# A minibinder against an archaeal PIN domain

The surface this binder covers is built mostly from helices, with hydrophobic side chains set among charged and polar ones. It belongs to a PIN domain-containing protein from a Micrarchaeota archaeon. The binder has 65 residues in three helices, and the first makes most of the contact.

Target sequence: MYFLDTYAMIEYLRGNRKAEKIIENGDFCTSDYQLMELYYISLREQGENRAEEYFEAFAIAKVSIPERTLKNAMKMRLEFQNKGKNISYVDAIGYAYSLENGMEFVTGDAAFAGLGNVENISR

Starting binder: MSKEEQEGQERRNAKRLSLRQYAKEGLNREQLEAKARELAERSDVDPSVLDPVLARFDAEQAAAQ

The two are predicted to dock like this:
């Protein structure tokens, strides 16, 4: 099962083949935090009608993020920072949720390179 | 690919994903077709863009019998 970060959703929309295979052939989820970022990027780049459409396309696959996961995500973000890697709050949340639930975290961010539960997508 | 071509592809992919997600919610074939027409009309896309999703739904229903 896959957890989609914001980049994965955007790459699906753009026709990235790895993202297409994951989303069309696999079980996936995401959260309101990733959807919030998708909405903002879509709003900024293409306007409200596109932002509503793209949000709606992924929203049925959202999961609730428990408070303990949010706290764990911030601890993990600090650990990344201590190793010289700066990940966003939202990436930390998706990564932590993925670890806690035995999911593959789908991202394009090099900060996650080499981690066993990460599916890195590239063009 | 131009910005306009890229945005057109993104709109088509979003529509296909939306319809696929509605199919997973337990709509029947008639309801799914109605949703497909609604999605196409809202966005001025050719309804045929959604045919692959309907074909996949039909294949999945046949396999489940």
């Amino acid at each position: 099962m896959y957890f989609l970060d914001t980049y994965a959703m955007i790459e699906y929309l753009r026709g990235n083949r790895k993202a297409e295979k994951i989303i069309e052939n696999g079980d996936f989820c995401t959260s309101d935090y990733q959807l919030m970022e998708l909405y903002y990027i879509s709003l900024r780049e293409q306007g409200e009608n596109r932002a509503e459409e793209y949000f709606e396309a992924f929203a049925i696959a959202k999961v609730s993020i428990p408070e303990r996961t949010l706290k764990n995500a911030m601890k993990m973000r600090l650990e990344f920072q201590n190793k010289g890697k700066n990940i966003s709050y939202v990436d930390a949340i998706g990564y932590a949720y993925s670890l806690e639930n035995g999911m593959e975290f789908v991202t394009g961010d090099a900060a996650f390179a080499g981690l066993g539960n990460v599916e890195n997508i590239s063009r | 690919m131009s910005k306009e071509e890229q945005e057109g592809q993104e709109r088509r992919n979003a529509k296909r994903l939306s319809l696929r997600q509605y199919a997973k919610e337990g709509l029947n074939r008639e309801q799914l077709e109605a949703k497909a027409r609604e999605l196409a009309e809202r966005s001025d896309v050719d309804p045929s863009v959604l045919d692959p999703v309907l074909a996949r739904f039909d294949a999945e229903q046949a396999a489940a019998q």

All structures and binding outcomes here are computed, with nothing measured at the bench. Each variant carries one or more swaps in the binder and is compared with the incumbent, the best design so far.

## The first helix and the surface beneath it

Problem: Where does Ala14Met stand relative to the incumbent in binding the target?

Solution: Behind it, by prediction. Binder Ala14 rests against target Glu53 and Tyr54. With methionine there, no reliable bound arrangement emerges, which suggests that the longer side chain lacks room.

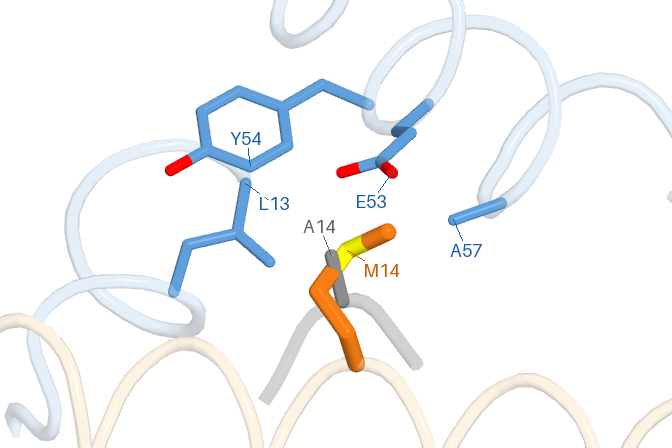
Ala14Met near target Leu13, Glu53, Tyr54 and Ala57, with the old side chain gray, the new one orange and target residues blue. In every panel, a dashed line is a polar contact in that particular model; the text counts only contacts that most of the models share.

Problem: Is Glu10Gly worth making?

Solution: Not for binding, as little change is expected. The glutamate lies against target Leu13, forms a salt bridge with target Arg14 and hydrogen-bonds to target Gln46. Glycine trades these for a backbone hydrogen bond to Leu13, while binder Asn13 gains one to target Glu20. The new bonds may offset the losses.

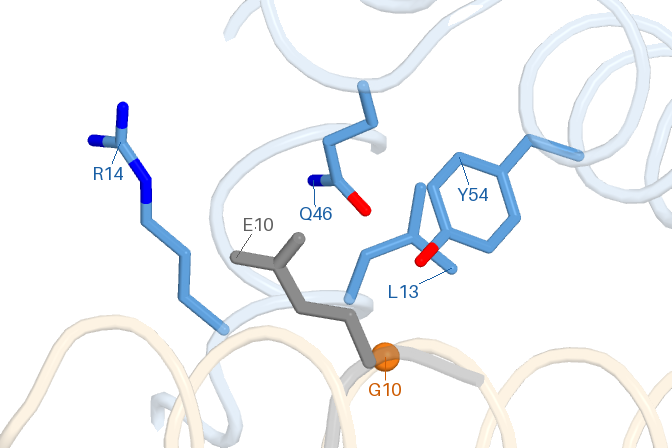
Glu10Gly with target Leu13, Arg14, Gln46 and Tyr54.

Problem: Would you expect Glu7Ala/Ala14Ile to help the binder engage the target?

Solution: No, it should hinder engagement. Position 7 loses touch with target Gln46. Isoleucine adds contact with target Leu13 and Ala57, but binder Glu10 lets go of target Arg14 and Gln46. The extra bulk may displace the helix, though either swap could be responsible.

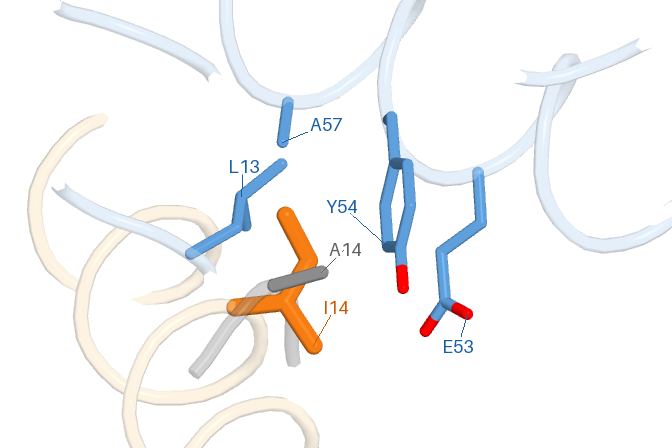
Ala14Ile with target Leu13, Glu53, Tyr54 and Ala57.

Problem: Does Lys15Gln enhance affinity, reduce it or leave it alone?

Solution: It is predicted to enhance affinity greatly, and becomes the incumbent. The lysine forms a salt bridge with target Glu53, which glutamine only grazes. Binder Ser43 now hydrogen-bonds to that glutamate, and binder Leu17 reaches target Ile23. Exposed salt bridges often contribute little, and giving this one up may let the binder settle more snugly.

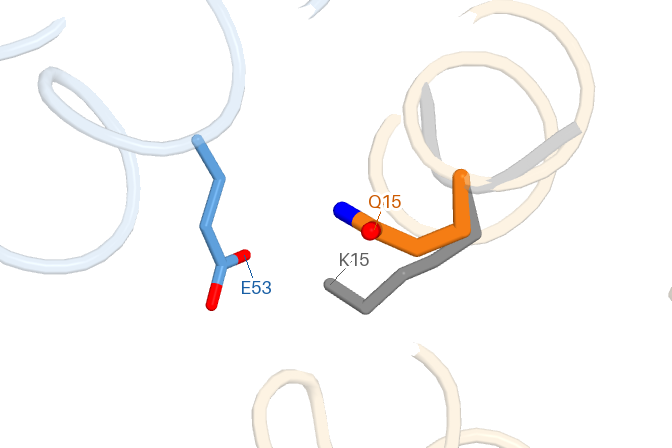
Lys15Gln with target Glu53.

Problem: What is the binding outcome of Ala14Ile/Ser18Lys?

Solution: A large predicted reduction. Isoleucine extends from target Tyr54 to Leu13 and Glu53, and lysine turns the serine's faint contact with Glu53 into a salt bridge. Yet the binder shifts, separating its Glu7 from target Gln46 and its Glu10 from target Arg14. Together, the larger side chains probably crowd this face.

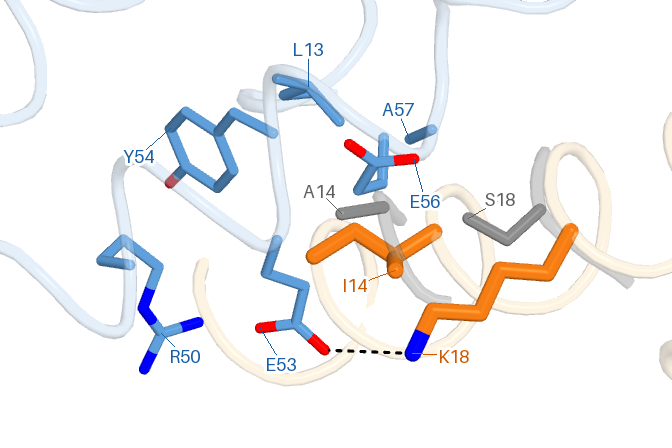
Ala14Ile/Ser18Lys with target Leu13, Arg50, Glu53, Tyr54, Glu56 and Ala57.

## The hydrophobic patch and its surroundings

Problem: What does Leu17Trp do to affinity for the target?

Solution: It reduces predicted affinity sharply. Binder Leu17 nestles among target Tyr12, Ile23, Phe28, Ala57 and Phe58. Tryptophan yields no dependable model of the complex. Its chemistry suits a greasy patch, but its rigid double ring is presumably too large.

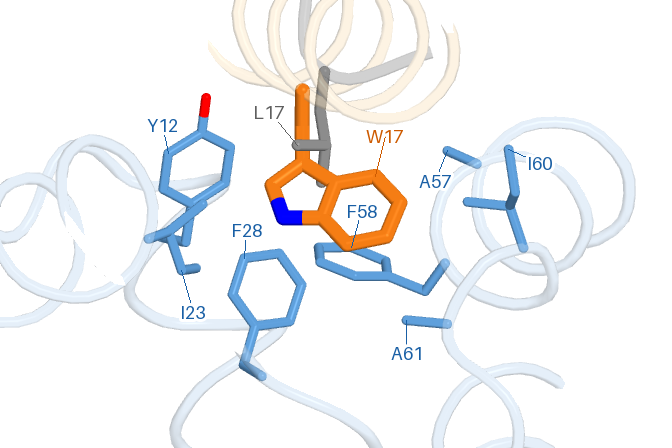
Leu17Trp with target Tyr12, Ile23, Phe28, Ala57, Phe58, Ile60 and Ala61.

Problem: How does Glu7Val/Ala14Tyr compare with the incumbent?

Solution: It falls far behind in predicted binding. Valine fails to keep the contact with target Gln46. Tyrosine spreads from target Tyr54 onto Glu53 and Ala57, while binder Glu10 loses its salt bridge to target Arg14. Crowding at position 14 is again plausible, although the swaps cannot be separated.

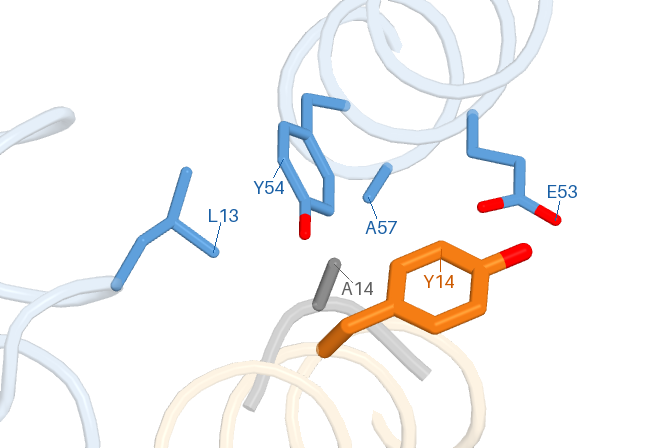
Ala14Tyr with target Leu13, Glu53, Tyr54 and Ala57.

Problem: Is Gln9Leu/Glu25Ala worth a try?

Solution: Probably, yes. A gain in binding is predicted, and this becomes the incumbent, retaining Gln15. Position 9 only brushes target Leu13, Arg14 and Gly15 before and after, and position 25 mostly withdraws from target Ile60. Elsewhere, binder Gln21 meets target Phe28 and binder Lys24 pairs with target Asp27. Removing a negative charge near an acidic surface may help, and both new residues favor helices, but neither swap can be credited alone.

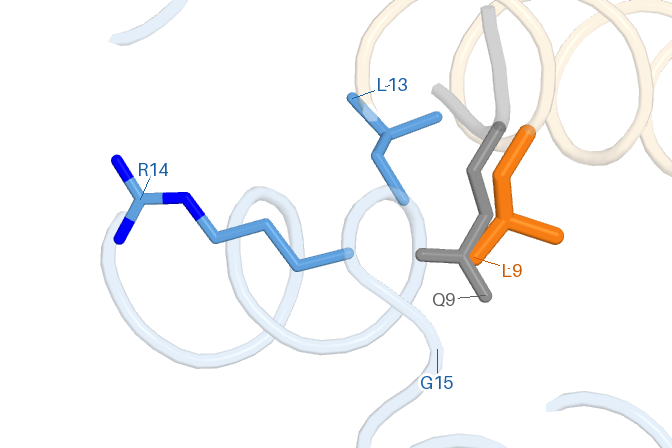
Gln9Leu with target Leu13, Arg14 and Gly15.

## The charged flank and the second helix

Problem: Should Arg11Lys help engagement?

Solution: No, modelled engagement seems unaffected, so the incumbent stays. Either residue leans on target Arg50, placing positive charges side by side. The swap preserves that arrangement, which may explain the tie.

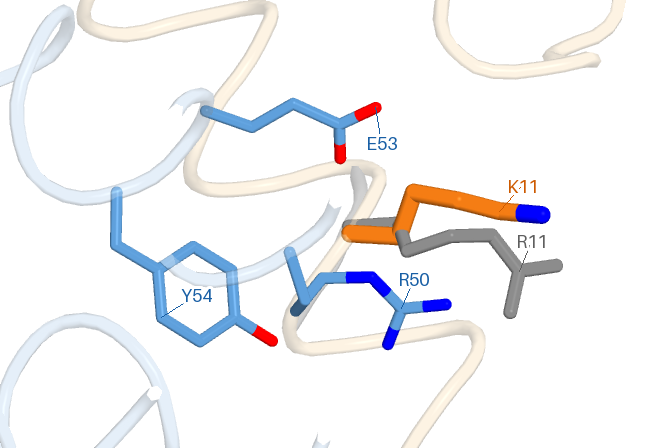
Arg11Lys with target Arg50, Glu53 and Tyr54.

Problem: How would you categorize the effect of Glu33Asp/Arg37Ala on affinity?

Solution: Neutral, according to the prediction. Both positions lie on the binder's second helix, without lasting target contact before or after. Shortening an acid and removing a positive charge there probably go unnoticed at the interface.

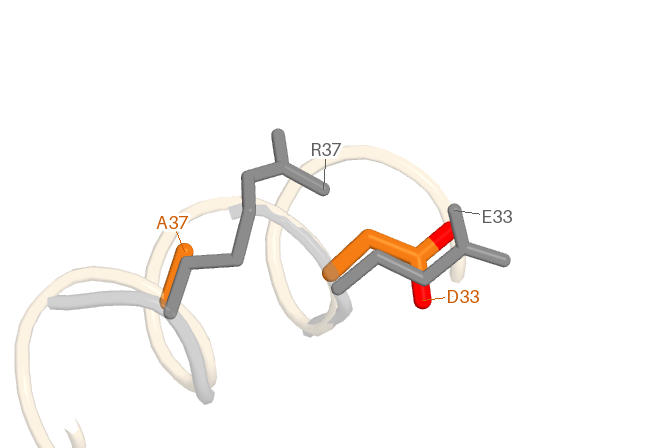
Glu33Asp/Arg37Ala, with no target residue close enough to draw.

Problem: What happens to binding with Arg11Lys/Ser43Leu?

Solution: A steep reduction is predicted. Lys11 still sits against target Arg50 and is neutral alone, which points to Ser43Leu. Serine hydrogen-bonds to target Glu53, whereas leucine can only press against it. Replacing a hydroxyl with hydrocarbon beside a charge is likely costly, even though binder Arg42 gains a salt bridge to that glutamate.

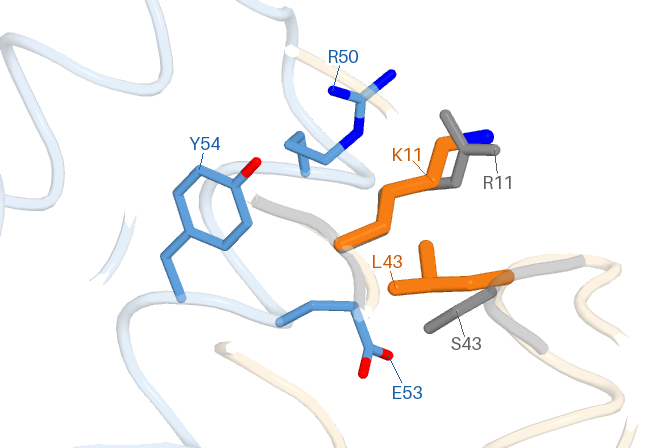
Arg11Lys/Ser43Leu with target Arg50, Glu53 and Tyr54.

## The middle of the first helix and the second helix's outer positions

Problem: What does Leu17Ile do to affinity?

Solution: It lowers the predicted affinity. Isoleucine keeps target Tyr12, Ile23 and Phe28 but loses Ala57 and Phe58. It is as large as leucine but branches closer to the backbone, so shape appears to matter as well as hydrophobicity.

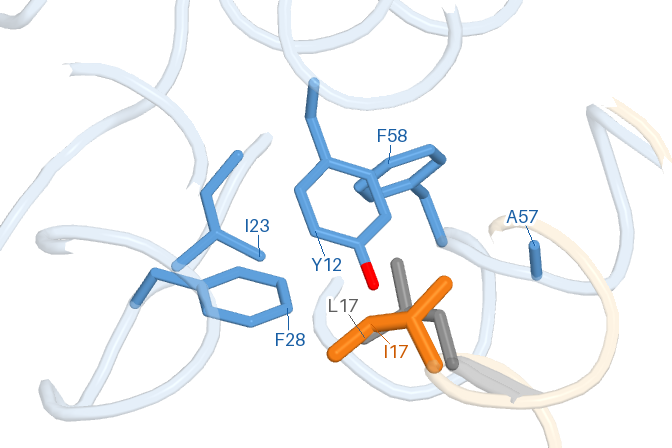
Leu17Ile with target Tyr12, Ile23, Phe28, Ala57 and Phe58.

Problem: Where does Arg37Ala alone stand against the incumbent?

Solution: About level in computed binding. Neither arginine nor alanine holds a steady contact with the target, so this charge appears dispensable.

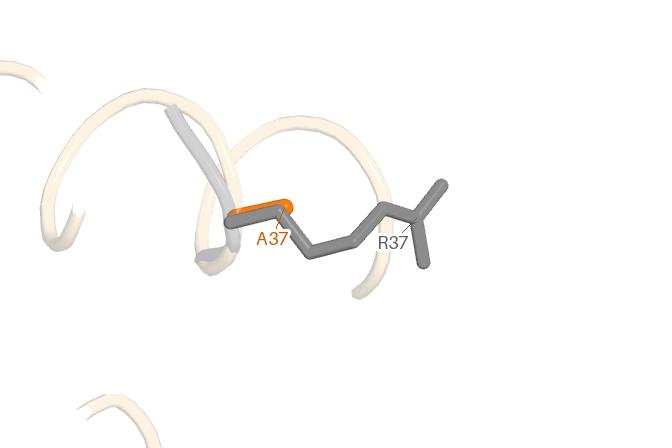
Arg37Ala, with no target residue within drawing range.

Problem: Would Glu7Lys/Leu17Val be worthwhile?

Solution: Probably not, since binding is predicted to fall. Lysine keeps the contact with target Gln46 despite the reversed charge. Valine retains most of the hydrophobic patch but misses target Ile23, and binder Tyr22 loses its hydrogen bond to target Glu56. A poorer fit at position 17 is plausible, though the charge reversal may contribute.

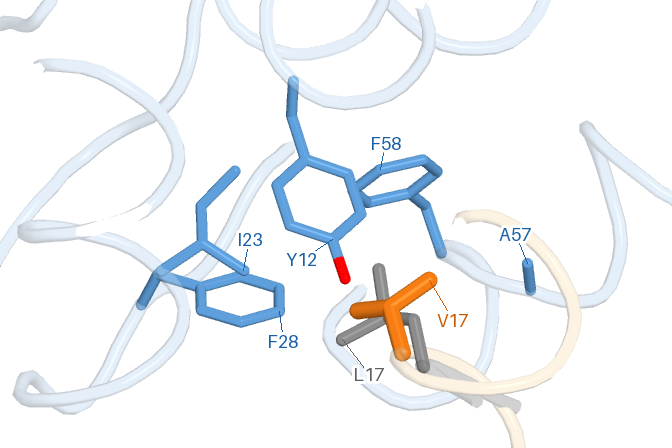
Leu17Val with target Tyr12, Ile23, Phe28, Ala57 and Phe58.

Problem: Would you expect Ala34Glu/Arg37Ala to strengthen engagement?

Solution: No, predicted engagement hardly moves. The swaps make the second helix more negative at positions that stay clear of the target. Binder Arg42 picks up a salt bridge to target Glu53, with no apparent benefit.

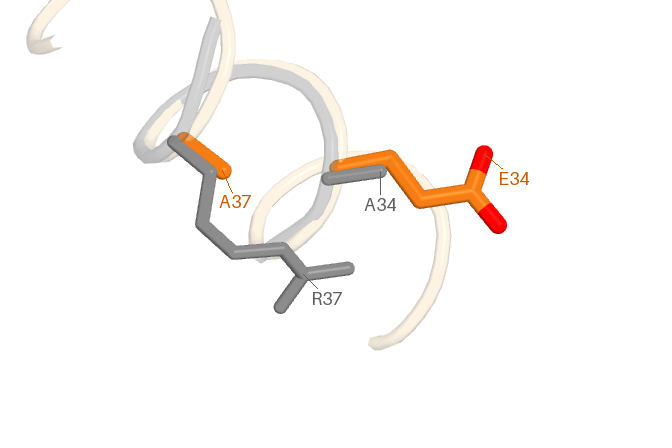
Ala34Glu/Arg37Ala, with no target residue near enough to show.

Problem: Is Asn13Tyr/Ala14Ser affinity-enhancing, affinity-reducing or neutral?

Solution: Affinity-reducing, in the prediction. Binder Asn13 hydrogen-bonds to the backbone of target Tyr12 and Leu13. Tyrosine gives up those bonds for broader packing and a hydrogen bond to target Glu20. Serine keeps alanine's contact with target Tyr54, but is more polar and less suited to a helix. Either change could account for the loss.

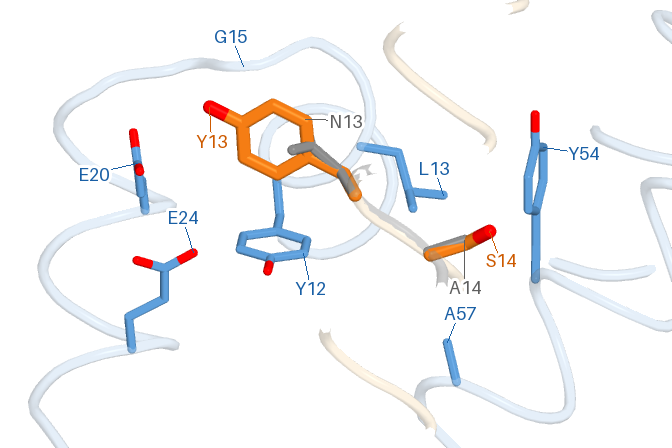
Asn13Tyr/Ala14Ser with target Tyr12, Leu13, Gly15, Glu20, Glu24, Tyr54 and Ala57.

Problem: What is the binding outcome of Glu33Asp alone?

Solution: No meaningful shift is predicted. The side chain gets shorter and keeps its charge, and neither version stays in touch with the target.

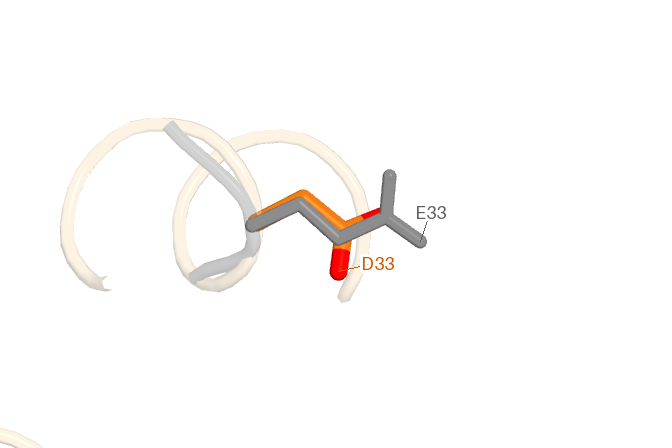
Glu33Asp, with no target residue close enough to appear.

Problem: How does Leu17Ala affect affinity?

Solution: It cuts predicted affinity heavily. Alanine still touches target Tyr12 and Phe58 but no longer reaches Ile23, Phe28 or Ala57. Binder Gln6, Glu7 and Tyr22 also lose contacts. A methyl group probably leaves too much of the patch uncovered to anchor the helix.

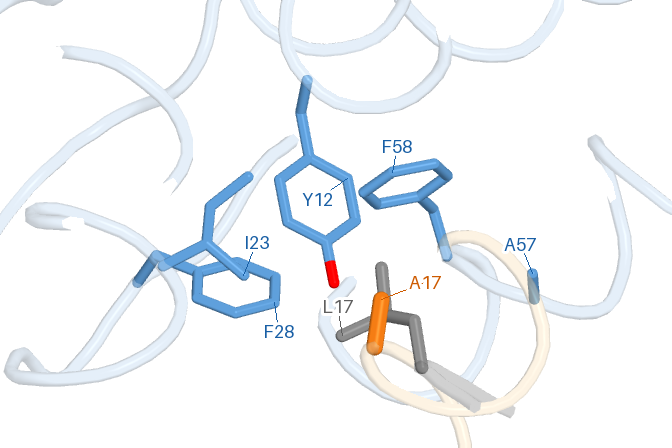
Leu17Ala with target Tyr12, Ile23, Phe28, Ala57 and Phe58.

## The assembled interface

The best design overall carries Gln9Leu/Lys15Gln/Glu25Ala. Its interface is modelled with confidence, and it is predicted to bind far better than the starting design.

Final binder: MSKEEQEGLERRNAQRLSLRQYAKAGLNREQLEAKARELAERSDVDPSVLDPVLARFDAEQAAAQ

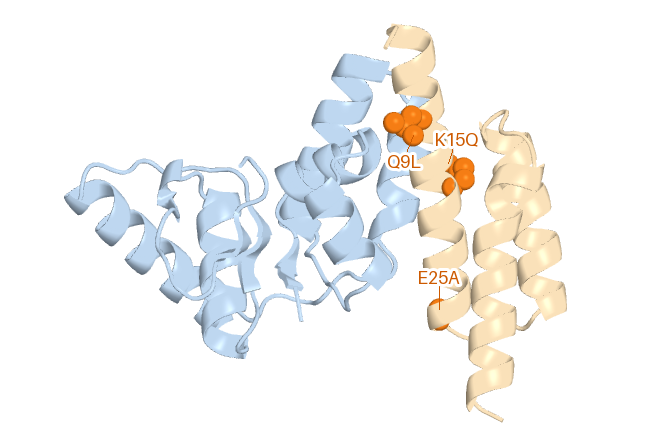
The whole final complex, with the target pale blue, the binder pale orange and the side chains that differ from the start as orange spheres.

## What this target wants from a binder

The predictions favor leucine at binder position 17, fitted among target Tyr12, Ile23, Phe28, Ala57 and Phe58. Larger, smaller and differently branched replacements all fare worse. They also favor alanine at position 14, against target Tyr54. Every variant that changes it loses ground, although only methionine is tested alone.

Around target Glu53, the preferred arrangement is neutral glutamine at binder position 15 and a small hydrogen-bonding serine at 43. Neither variant with a lysine paired to this glutamate matches it. Binder Asn13, which bonds to the target backbone, looks worth keeping, and Leu9 with Ala25 is favored as a pair. Binder Gln21, Tyr22, Lys24 and Arg42 complete the rim around target Asp27, Phe28, Glu56 and Ile60, but their own preferences are untested.

Binder positions 10, 11, 33, 34 and 37 tolerate the swaps tried without a predicted gain. The changes to avoid are added bulk at 14, a reshaped side chain at 17 and a bulky hydrophobic residue at 43.